Fitting an antibody to ribosomal protein bL17

The surface this antibody covers on bL17, a protein of the bacterial large ribosomal subunit, spans a few strands and the helices beside them, with charged side chains scattered among hydrophobic ones. All structures and outcomes described here are model predictions, not experimental results.

Target sequence: MKKLNVNAAHRLSMMRGMAESIIMTEKIETTVAKAKFLRGFVEKIITTAKASGIHPRRQAARHIKSREAMAKLFKELGPRYKDRPGGYTRIIRLGSRQGDGAQICRIELVK

Starting antibody Fv: VH: EVQLVQSGAEVKKPGASVKVSCKASGYTFTNNFMYWVRQAPGQGLEWIGEIGLKYGTANFNEKFKSRATLTVDTSTSTAYLELSSLRSEDTAVYYCARYMSFDYWGQGTLVTVSS VL: DIQMTQSPSSLSASVGDRVTITCKASQNIRRDLAWFQQKPGKAPKGLIRSASTLQSGVPSRFSGSGSGTDFTLTISSLQPEDFATYYCQQYYKDPWTFGQGTKVEIK

Structure prediction before any mutation:
Amino acid sequence: MKKLNVNAAHRLSMMRGMAESIIMTEKIETTVAKAKFLRGFVEKIITTAKASGIHPRRQAARHIKSREAMAKLFKELGPRYKDRPGGYTRIIRLGSRQGDGAQICRIELVK
Amino acid sequence: EVQLVQSGAEVKKPGASVKVSCKASGYTFTNNFMYWVRQAPGQGLEWIGEIGLKYGTANFNEKFKSRATLTVDTSTSTAYLELSSLRSEDTAVYYCARYMSFDYWGQGTLVTVSS
Amino acid sequence: DIQMTQSPSSLSASVGDRVTITCKASQNIRRDLAWFQQKPGKAPKGLIRSASTLQSGVPSRFSGSGSGTDFTLTISSLQPEDFATYYCQQYYKDPWTFGQGTKVEIK
Repeated sequence: MKKLNVNAAHRLSMMRGMAESIIMTEKIETTVAKAKFLRGFVEKIITTAKASGIHPRRQAARHIKSREAMAKLFKELGPRYKDRPGGYTRIIRLGSRQGDGAQICRIELVK
Repeated sequence: EVQLVQSGAEVKKPGASVKVSCKASGYTFTNNFMYWVRQAPGQGLEWIGEIGLKYGTANFNEKFKSRATLTVDTSTSTAYLELSSLRSEDTAVYYCARYMSFDYWGQGTLVTVSS
Repeated sequence: DIQMTQSPSSLSASVGDRVTITCKASQNIRRDLAWFQQKPGKAPKGLIRSASTLQSGVPSRFSGSGSGTDFTLTISSLQPEDFATYYCQQYYKDPWTFGQGTKVEIK
């Protein structure tokens, strides 16, 4: 399985952007390699959003800059998964892309 | 600002095919999905399907699966709906819309199927 | 498929009236419900997502409520530009489905 071929700062920037997308749209198309990193990243952010107060909001704000995404995260996603201990996303494999053979998937929020 | 601009109206005969385009601008045309919906004259809305904007993975309302094709051209930020084996009941305005909440819609493309 | 049933099919109202439109889903859709406004000859415009969240630029006189199967769109004080057809739509399960629409007309 191919590793993400980016430096740590670029990877973090990419994960933050993808996390905002999945929070807002609840489904994105990506590679399996990126989806595995994103799953852990966004699920931690959703877990943070299950708690109340300024500390959880400050923690999430380190990664989520959009006011719309922050609002959805705390008003909708946190409450949605309050009673779920984890596993808020799933990865659905969709085949390989031409060229480098990377496996393509959909990562989406669990219903 | 977000814009979805669709191709112009089409008149087709039964049995023909039509291809409707939707060019997106004003947001990142990447990892998200484009959605297709139609509205027959004087009637409600009907979901046709969706396509991923980066890799072109499509999902369809089963009603259309055998006749509909969704494609995307990332170099022009344009999504396409092709509907084959047209019937008179396919006469409708066809819309593209972004995101699952359909926050922005194209202006619509009237497809008229008549003898 | 999840059936979405709106009530009423049409209504007549005056400027300043409070208007309430209901939408019932044939099964639990959580809060995965959107509301749209459509004027004649125009594309629909998103009003509300996630049952109660206003889309950007939508006036605060619009509000949504509900969860599960029963949902409501309310216009607190109807304005001239609000005479239109309104649709609910579930995005909980494929195929995504719409209500039949509610036409709000001038009394």

H: and L: mark the antibody's heavy and light chains, each numbered sequentially, and residues without a prefix belong to the target. Each mutant is built on and compared with the reference, the best design so far.

The first mutant combines H:Asn31 to Glu with H:Leu53 to Ile, and predicted binding is sharply reduced. The original residues, in CDR-H1 and CDR-H2, only graze Glu29, with H:Asn31 also brushing Ile28. The mutant has no reliable docked position. A new carboxylate might repel Glu29, but the two mutations cannot be judged separately.

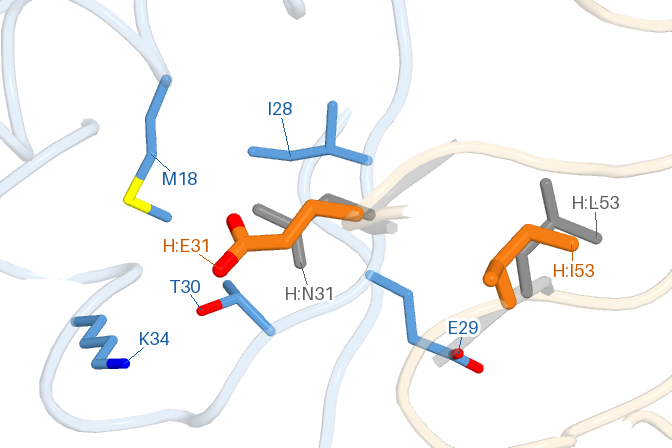
H:Asn31 to Glu and H:Leu53 to Ile near Ile28, Glu29 and Thr30, with old side chains gray, new ones orange and target residues blue. Throughout, dashed lines are the polar contacts of just the one model drawn; the text goes by what most predictions agree on, which may be fewer bonds.

With H:Asn31 to Val, H:Gly52 to Tyr and L:Arg49 to Trp, computed binding goes down steeply. No convincing complex emerges. H:Gly52 lies at the edge of Glu29, where a ring may not fit, while the framework residue L:Arg49 makes only glancing contact with Met24.

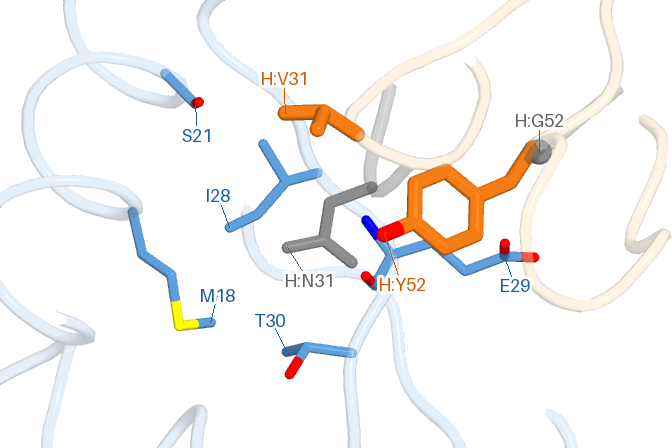
H:Gly52 to Tyr and H:Asn31 to Val, overlaid on the reference pose near Ile28, Glu29 and Thr30.

Changing H:Tyr99 to Arg and L:Arg30 to Lys is predicted to be tolerated, with about the same result as the reference, which stays. In CDR-H3, the arginine keeps the tyrosine's packing on Thr25 and adds Met24. The lysine withdraws from Arg80, giving up both packing and a likely repulsion. H:Met100 loses Thr25 and L:Tyr92 loses a backbone hydrogen bond to Lys111, so gains and losses may cancel.

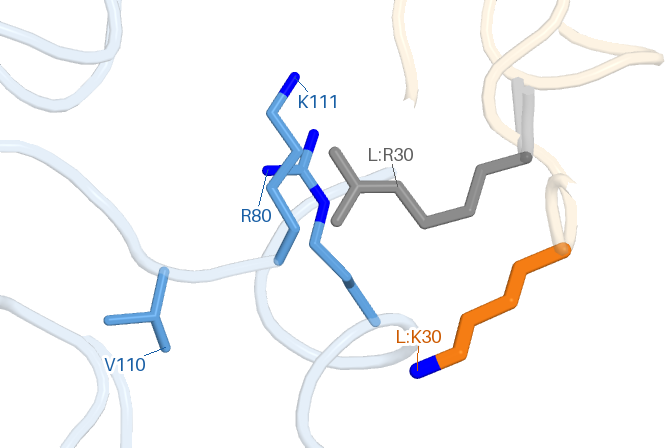
L:Arg30 to Lys beside Arg80 and Lys111.

For H:Gly52 to Leu with H:Tyr99 to Gly, the predicted effect is strongly negative. The binding mode becomes uncertain. Plausible causes are the added bulk near Glu29 and the removal of the ring that rests on Thr25.

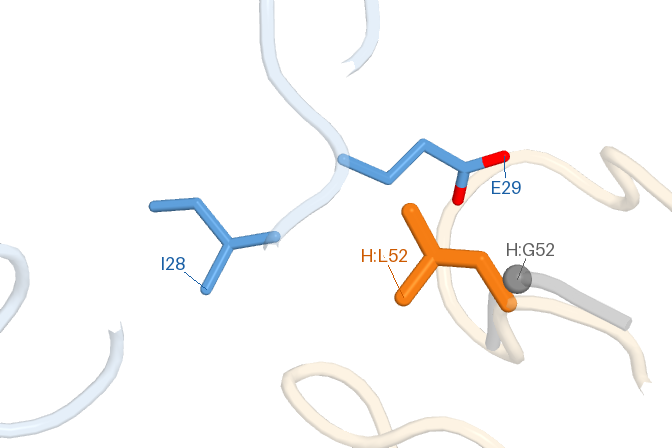
H:Gly52 to Leu, superimposed on the reference pose next to Ile28 and Glu29.

Pairing H:Phe33 to Val with L:Arg49 to Met is predicted to be very damaging. The model cannot place this antibody with confidence. In the reference, H:Phe33 lies across Lys27, Ile28, Glu29 and Arg106, a patch that valine is probably too short to cover, though the methionine may also contribute.

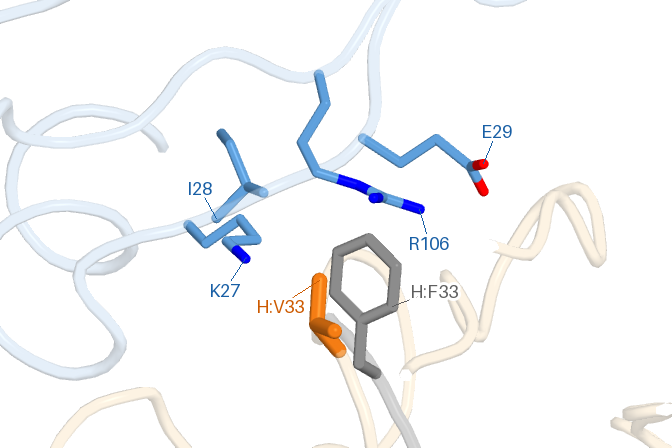
H:Phe33 to Val with Lys27, Ile28, Glu29 and Arg106.

Next come H:Asn32 to Phe and L:Gln55 to Leu, and predicted binding is improved. Where the CDR-H1 asparagine only skims Thr25, phenylalanine packs against it, and a ring suits threonine's methyl group. H:Tyr99 now packs on Lys27 and hydrogen bonds to it. L:55 has no lasting target contact with either side chain, so any role it plays is presumably indirect. Both mutations enter the new reference.

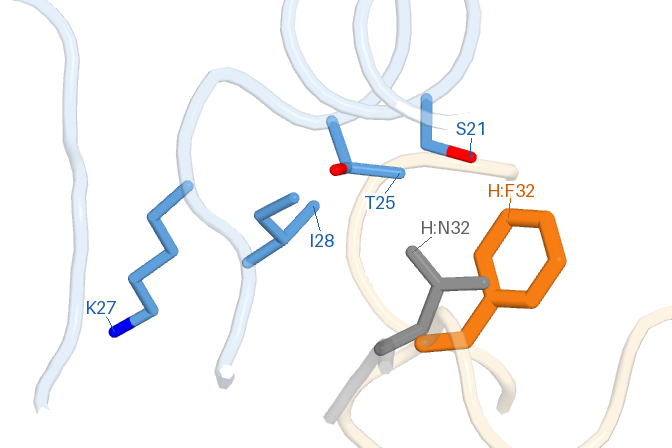
H:Asn32 to Phe among Ser21, Thr25, Lys27 and Ile28.

Computed binding drops a long way with H:Phe33 to Tyr and L:Arg49 to Ile. The tyrosine keeps Lys27 and Ile28 but loses Glu29 and Arg106. In the current reference L:Arg49 forms a salt bridge with Glu76, which isoleucine cannot do. The antibody shifts, breaking the H:Glu50 salt bridge to Arg106 and some CDR-H2 contacts with Glu29.

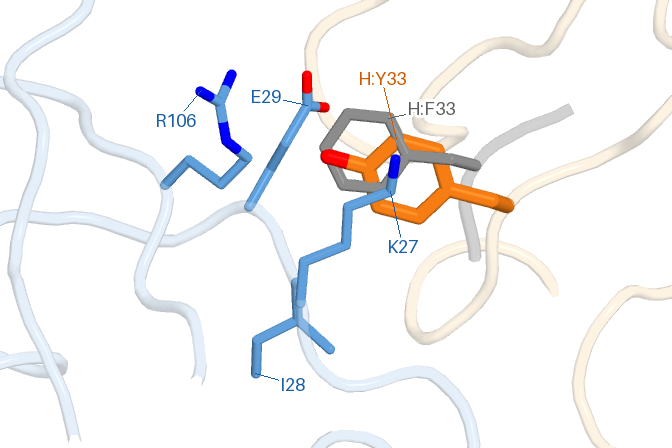
H:Phe33 to Tyr alongside Lys27, Ile28, Glu29 and Arg106.

A light-chain mutant carries L:Arg30 to Ser, L:Tyr91 to Gly and L:Tyr92 to Asp, and its predicted effect is negative. Serine trades packing on Arg80 for Lys111, and glycine gives up a faint touch on Lys111. Aspartate might seem a good partner for that lysine, yet it hardly reaches it, and the packing and backbone hydrogen bond of L:Tyr92 disappear. CDR-H1 gains contacts with Ile28 and Glu29, apparently too little to compensate.

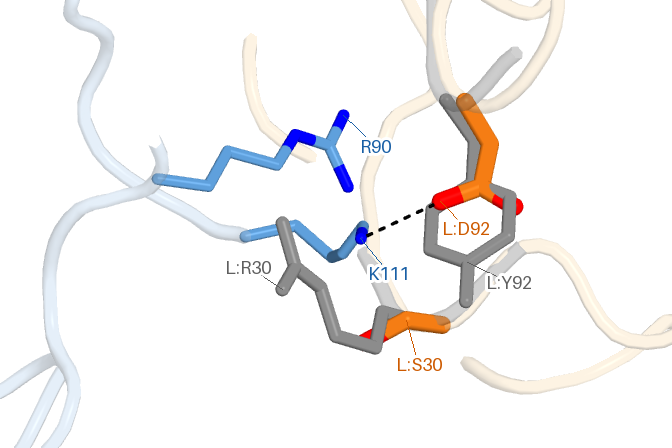
L:Arg30 to Ser and L:Tyr92 to Asp near Arg90 and Lys111, with the old binder overlaid on the new pose.

Combining H:Asn31 to Asp, H:Met100 to Pro and the reversion of L:Leu55 to Gln is predicted to be damaging. Aspartate loses a light contact with Ile28, proline packs on Thr25 as methionine does, and L:55 remains out of contact. The cost may lie elsewhere: L:Arg49 and L:Ser50 both let go of Glu76, and H:Tyr99 moves its hydrogen bond from Lys27 to the Thr25 backbone.

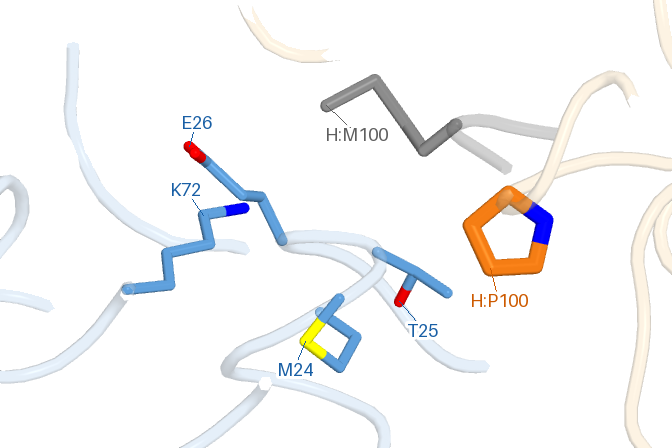
H:Met100 to Pro near Met24, Thr25, Glu26 and Lys72.

When H:Tyr55 to Pro accompanies H:Gly56 to Arg, predicted binding is greatly reduced. No dependable pose remains. Both original residues hydrogen bond to Glu29 through their backbones, and the tyrosine also packs on Glu29, Thr30, Arg97 and Ile104 and hydrogen bonds to Arg97. Proline has neither that ring nor a backbone NH, and arginine may distort a turn that suits glycine.

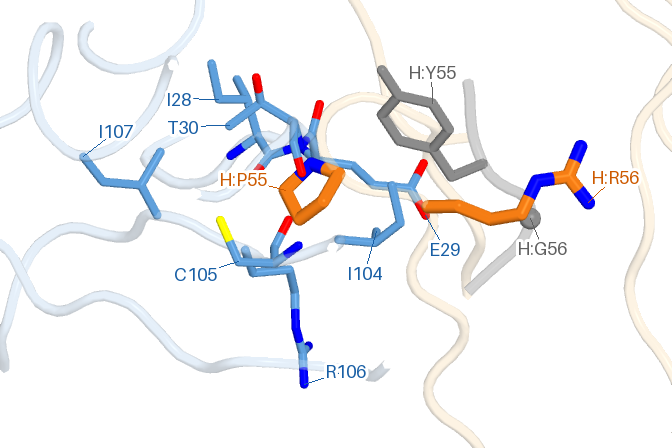
H:Tyr55 to Pro and H:Gly56 to Arg, placed on the reference pose by Glu29, Thr30 and Ile104.

H:Phe33 to His and L:Thr53 to Tyr together have a large negative predicted effect. The CDR-L2 tyrosine swaps a slight contact with Glu76 for packing on Ala71 and Lys75. Histidine, like tyrosine at H:33 before it, holds only Lys27 and Ile28, and the same H:Glu50 and CDR-H2 contacts break. The repetition suggests that polar rings fit this spot poorly.

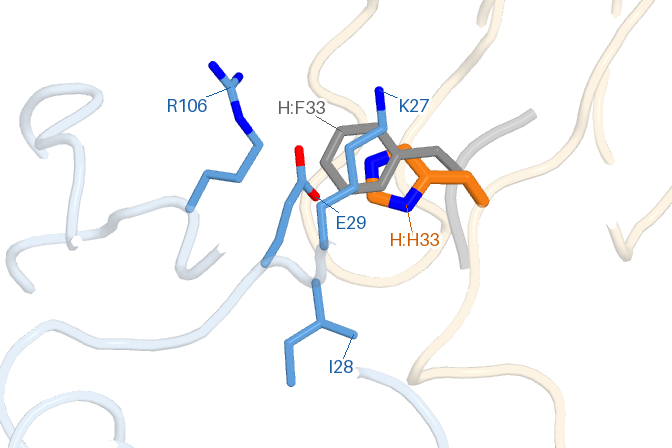
H:Phe33 to His facing Lys27, Ile28, Glu29 and Arg106.

The combination of H:Gly52 to Leu, H:Tyr99 to Phe and L:Arg49 to Ala sends computed binding far down. Its placement is unresolved. The mutations add bulk near Glu29, remove the hydroxyl that can bond to Lys27 and delete the charge paired with Glu76, and any of these could matter.

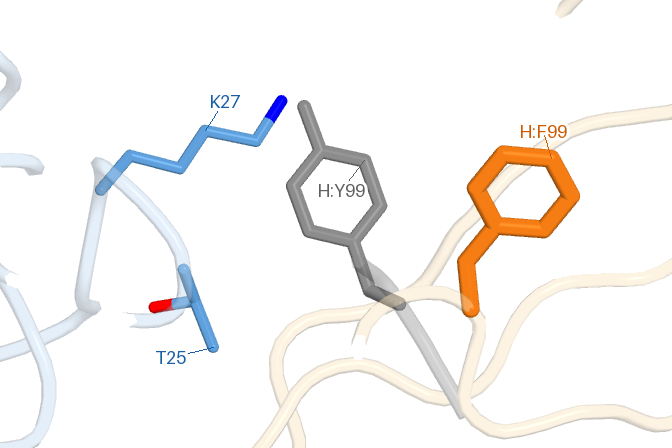
H:Tyr99 to Phe, laid over the reference pose beside Thr25 and Lys27.

Introducing H:Glu50 to Trp, H:Tyr99 to Thr and L:Asp32 to Gln is predicted to be highly damaging. Tryptophan packs on Arg106 but forfeits the salt bridges to it and to Lys27. Threonine also abandons Lys27, and glutamine stays on the fringe of Arg80 and Lys111. H:Tyr35 picks up a hydrogen bond to Lys27, probably a poor substitute for a complementary charge.

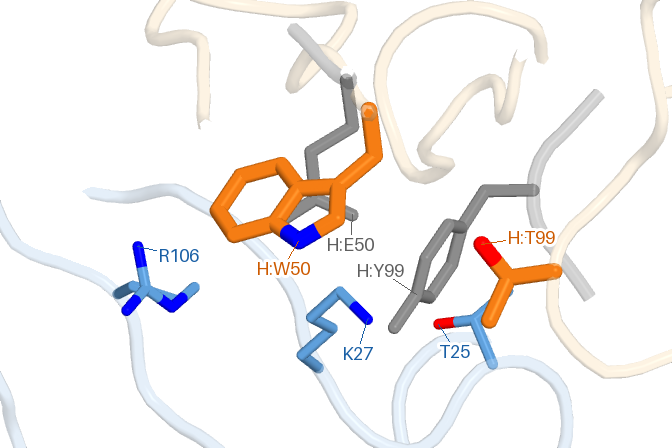
H:Glu50 to Trp and H:Tyr99 to Thr with Thr25, Lys27 and Arg106.

With H:Thr57 to Gly, H:Met100 to Pro and L:Asp32 to Phe, the predicted effect is positive. Glycine sheds threonine's side-chain contacts with Glu29 and Leu94 but keeps the backbone hydrogen bond to Glu29, and proline again rests on Thr25. In CDR-L1, phenylalanine packs on Arg80 and Lys111, which aspartate scarcely meets. Their long, positively charged side chains are natural partners for an aromatic face. L:Arg30 gains a hydrogen bond to the Arg80 backbone and L:Tyr91 a backbone bond to Lys111, while H:Tyr99 loses its bond to Lys27. All three mutations join the reference, with the credit undivided.

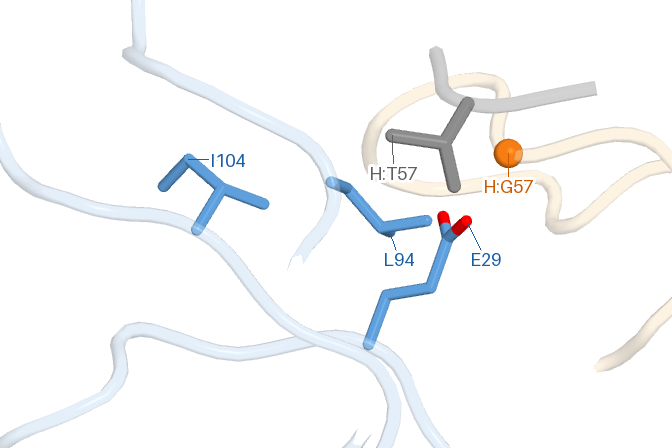
H:Thr57 to Gly near Glu29, Leu94 and Ile104.

After H:Gly56 to Glu, H:Pro100 to Ile and L:Arg49 to Thr, predicted binding is much reduced. The antibody has no well-defined position. Glutamate puts a like charge near Glu29, isoleucine replaces the proline on Thr25, and threonine cannot form the salt bridge to Glu76. Their separate effects are unknown.

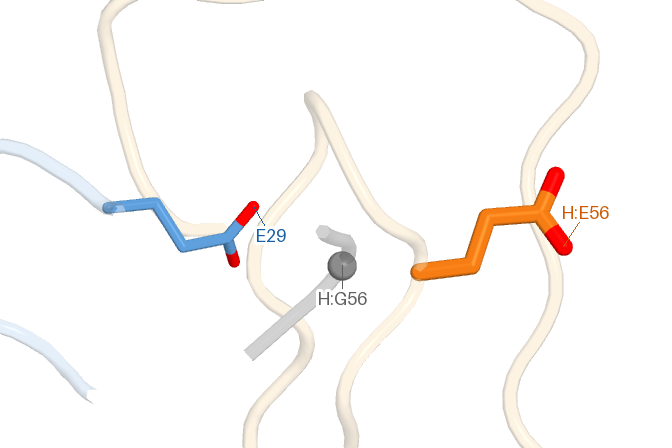
H:Gly56 to Glu next to Glu29.

The best design overall carries H:Asn32 to Phe, H:Thr57 to Gly, H:Met100 to Pro, L:Asp32 to Phe and L:Gln55 to Leu. Its predicted binding is far better than that of the starting antibody, with moderate confidence in the modelled interface.

Final sequence: VH: EVQLVQSGAEVKKPGASVKVSCKASGYTFTNFFMYWVRQAPGQGLEWIGEIGLKYGGANFNEKFKSRATLTVDTSTSTAYLELSSLRSEDTAVYYCARYPSFDYWGQGTLVTVSS VL: DIQMTQSPSSLSASVGDRVTITCKASQNIRRFLAWFQQKPGKAPKGLIRSASTLLSGVPSRFSGSGSGTDFTLTISSLQPEDFATYYCQQYYKDPWTFGQGTKVEIK

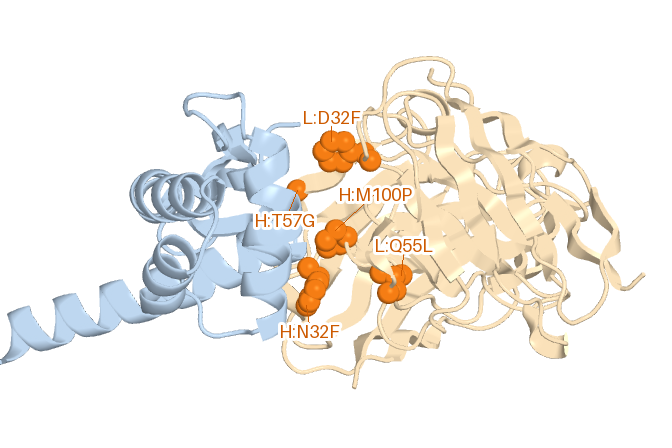
The whole final complex, with the target pale blue, the binder pale orange and side chains that differ from the start shown as orange spheres.

On this target, the predictions favor a CDR-H2 whose backbone, from H:54 to H:57, hydrogen bonds to Glu29, with H:Tyr55 covering Thr30, Arg97 and Ile104. They favor a nonpolar ring at H:33 across Lys27, Ile28, Glu29 and Arg106, and an acid at H:50 to pair with Lys27. Thr25 is covered by H:Phe32 and H:Pro100, and Lys27 by a tyrosine at H:99, where arginine also appears tolerated. On the light chain, they favor L:Arg49, L:Ser50 and L:Thr53 as charged and polar partners for Glu76, and aromatic side chains at L:32 and L:92 against the Arg80 and Lys111 patch.

The predictions argue against side chains at H:Gly52 or H:Gly56, smaller or more polar residues at H:33, and losing the charge at H:50 or L:49. Each of these is tested only alongside other mutations, so they are cautions rather than isolated effects.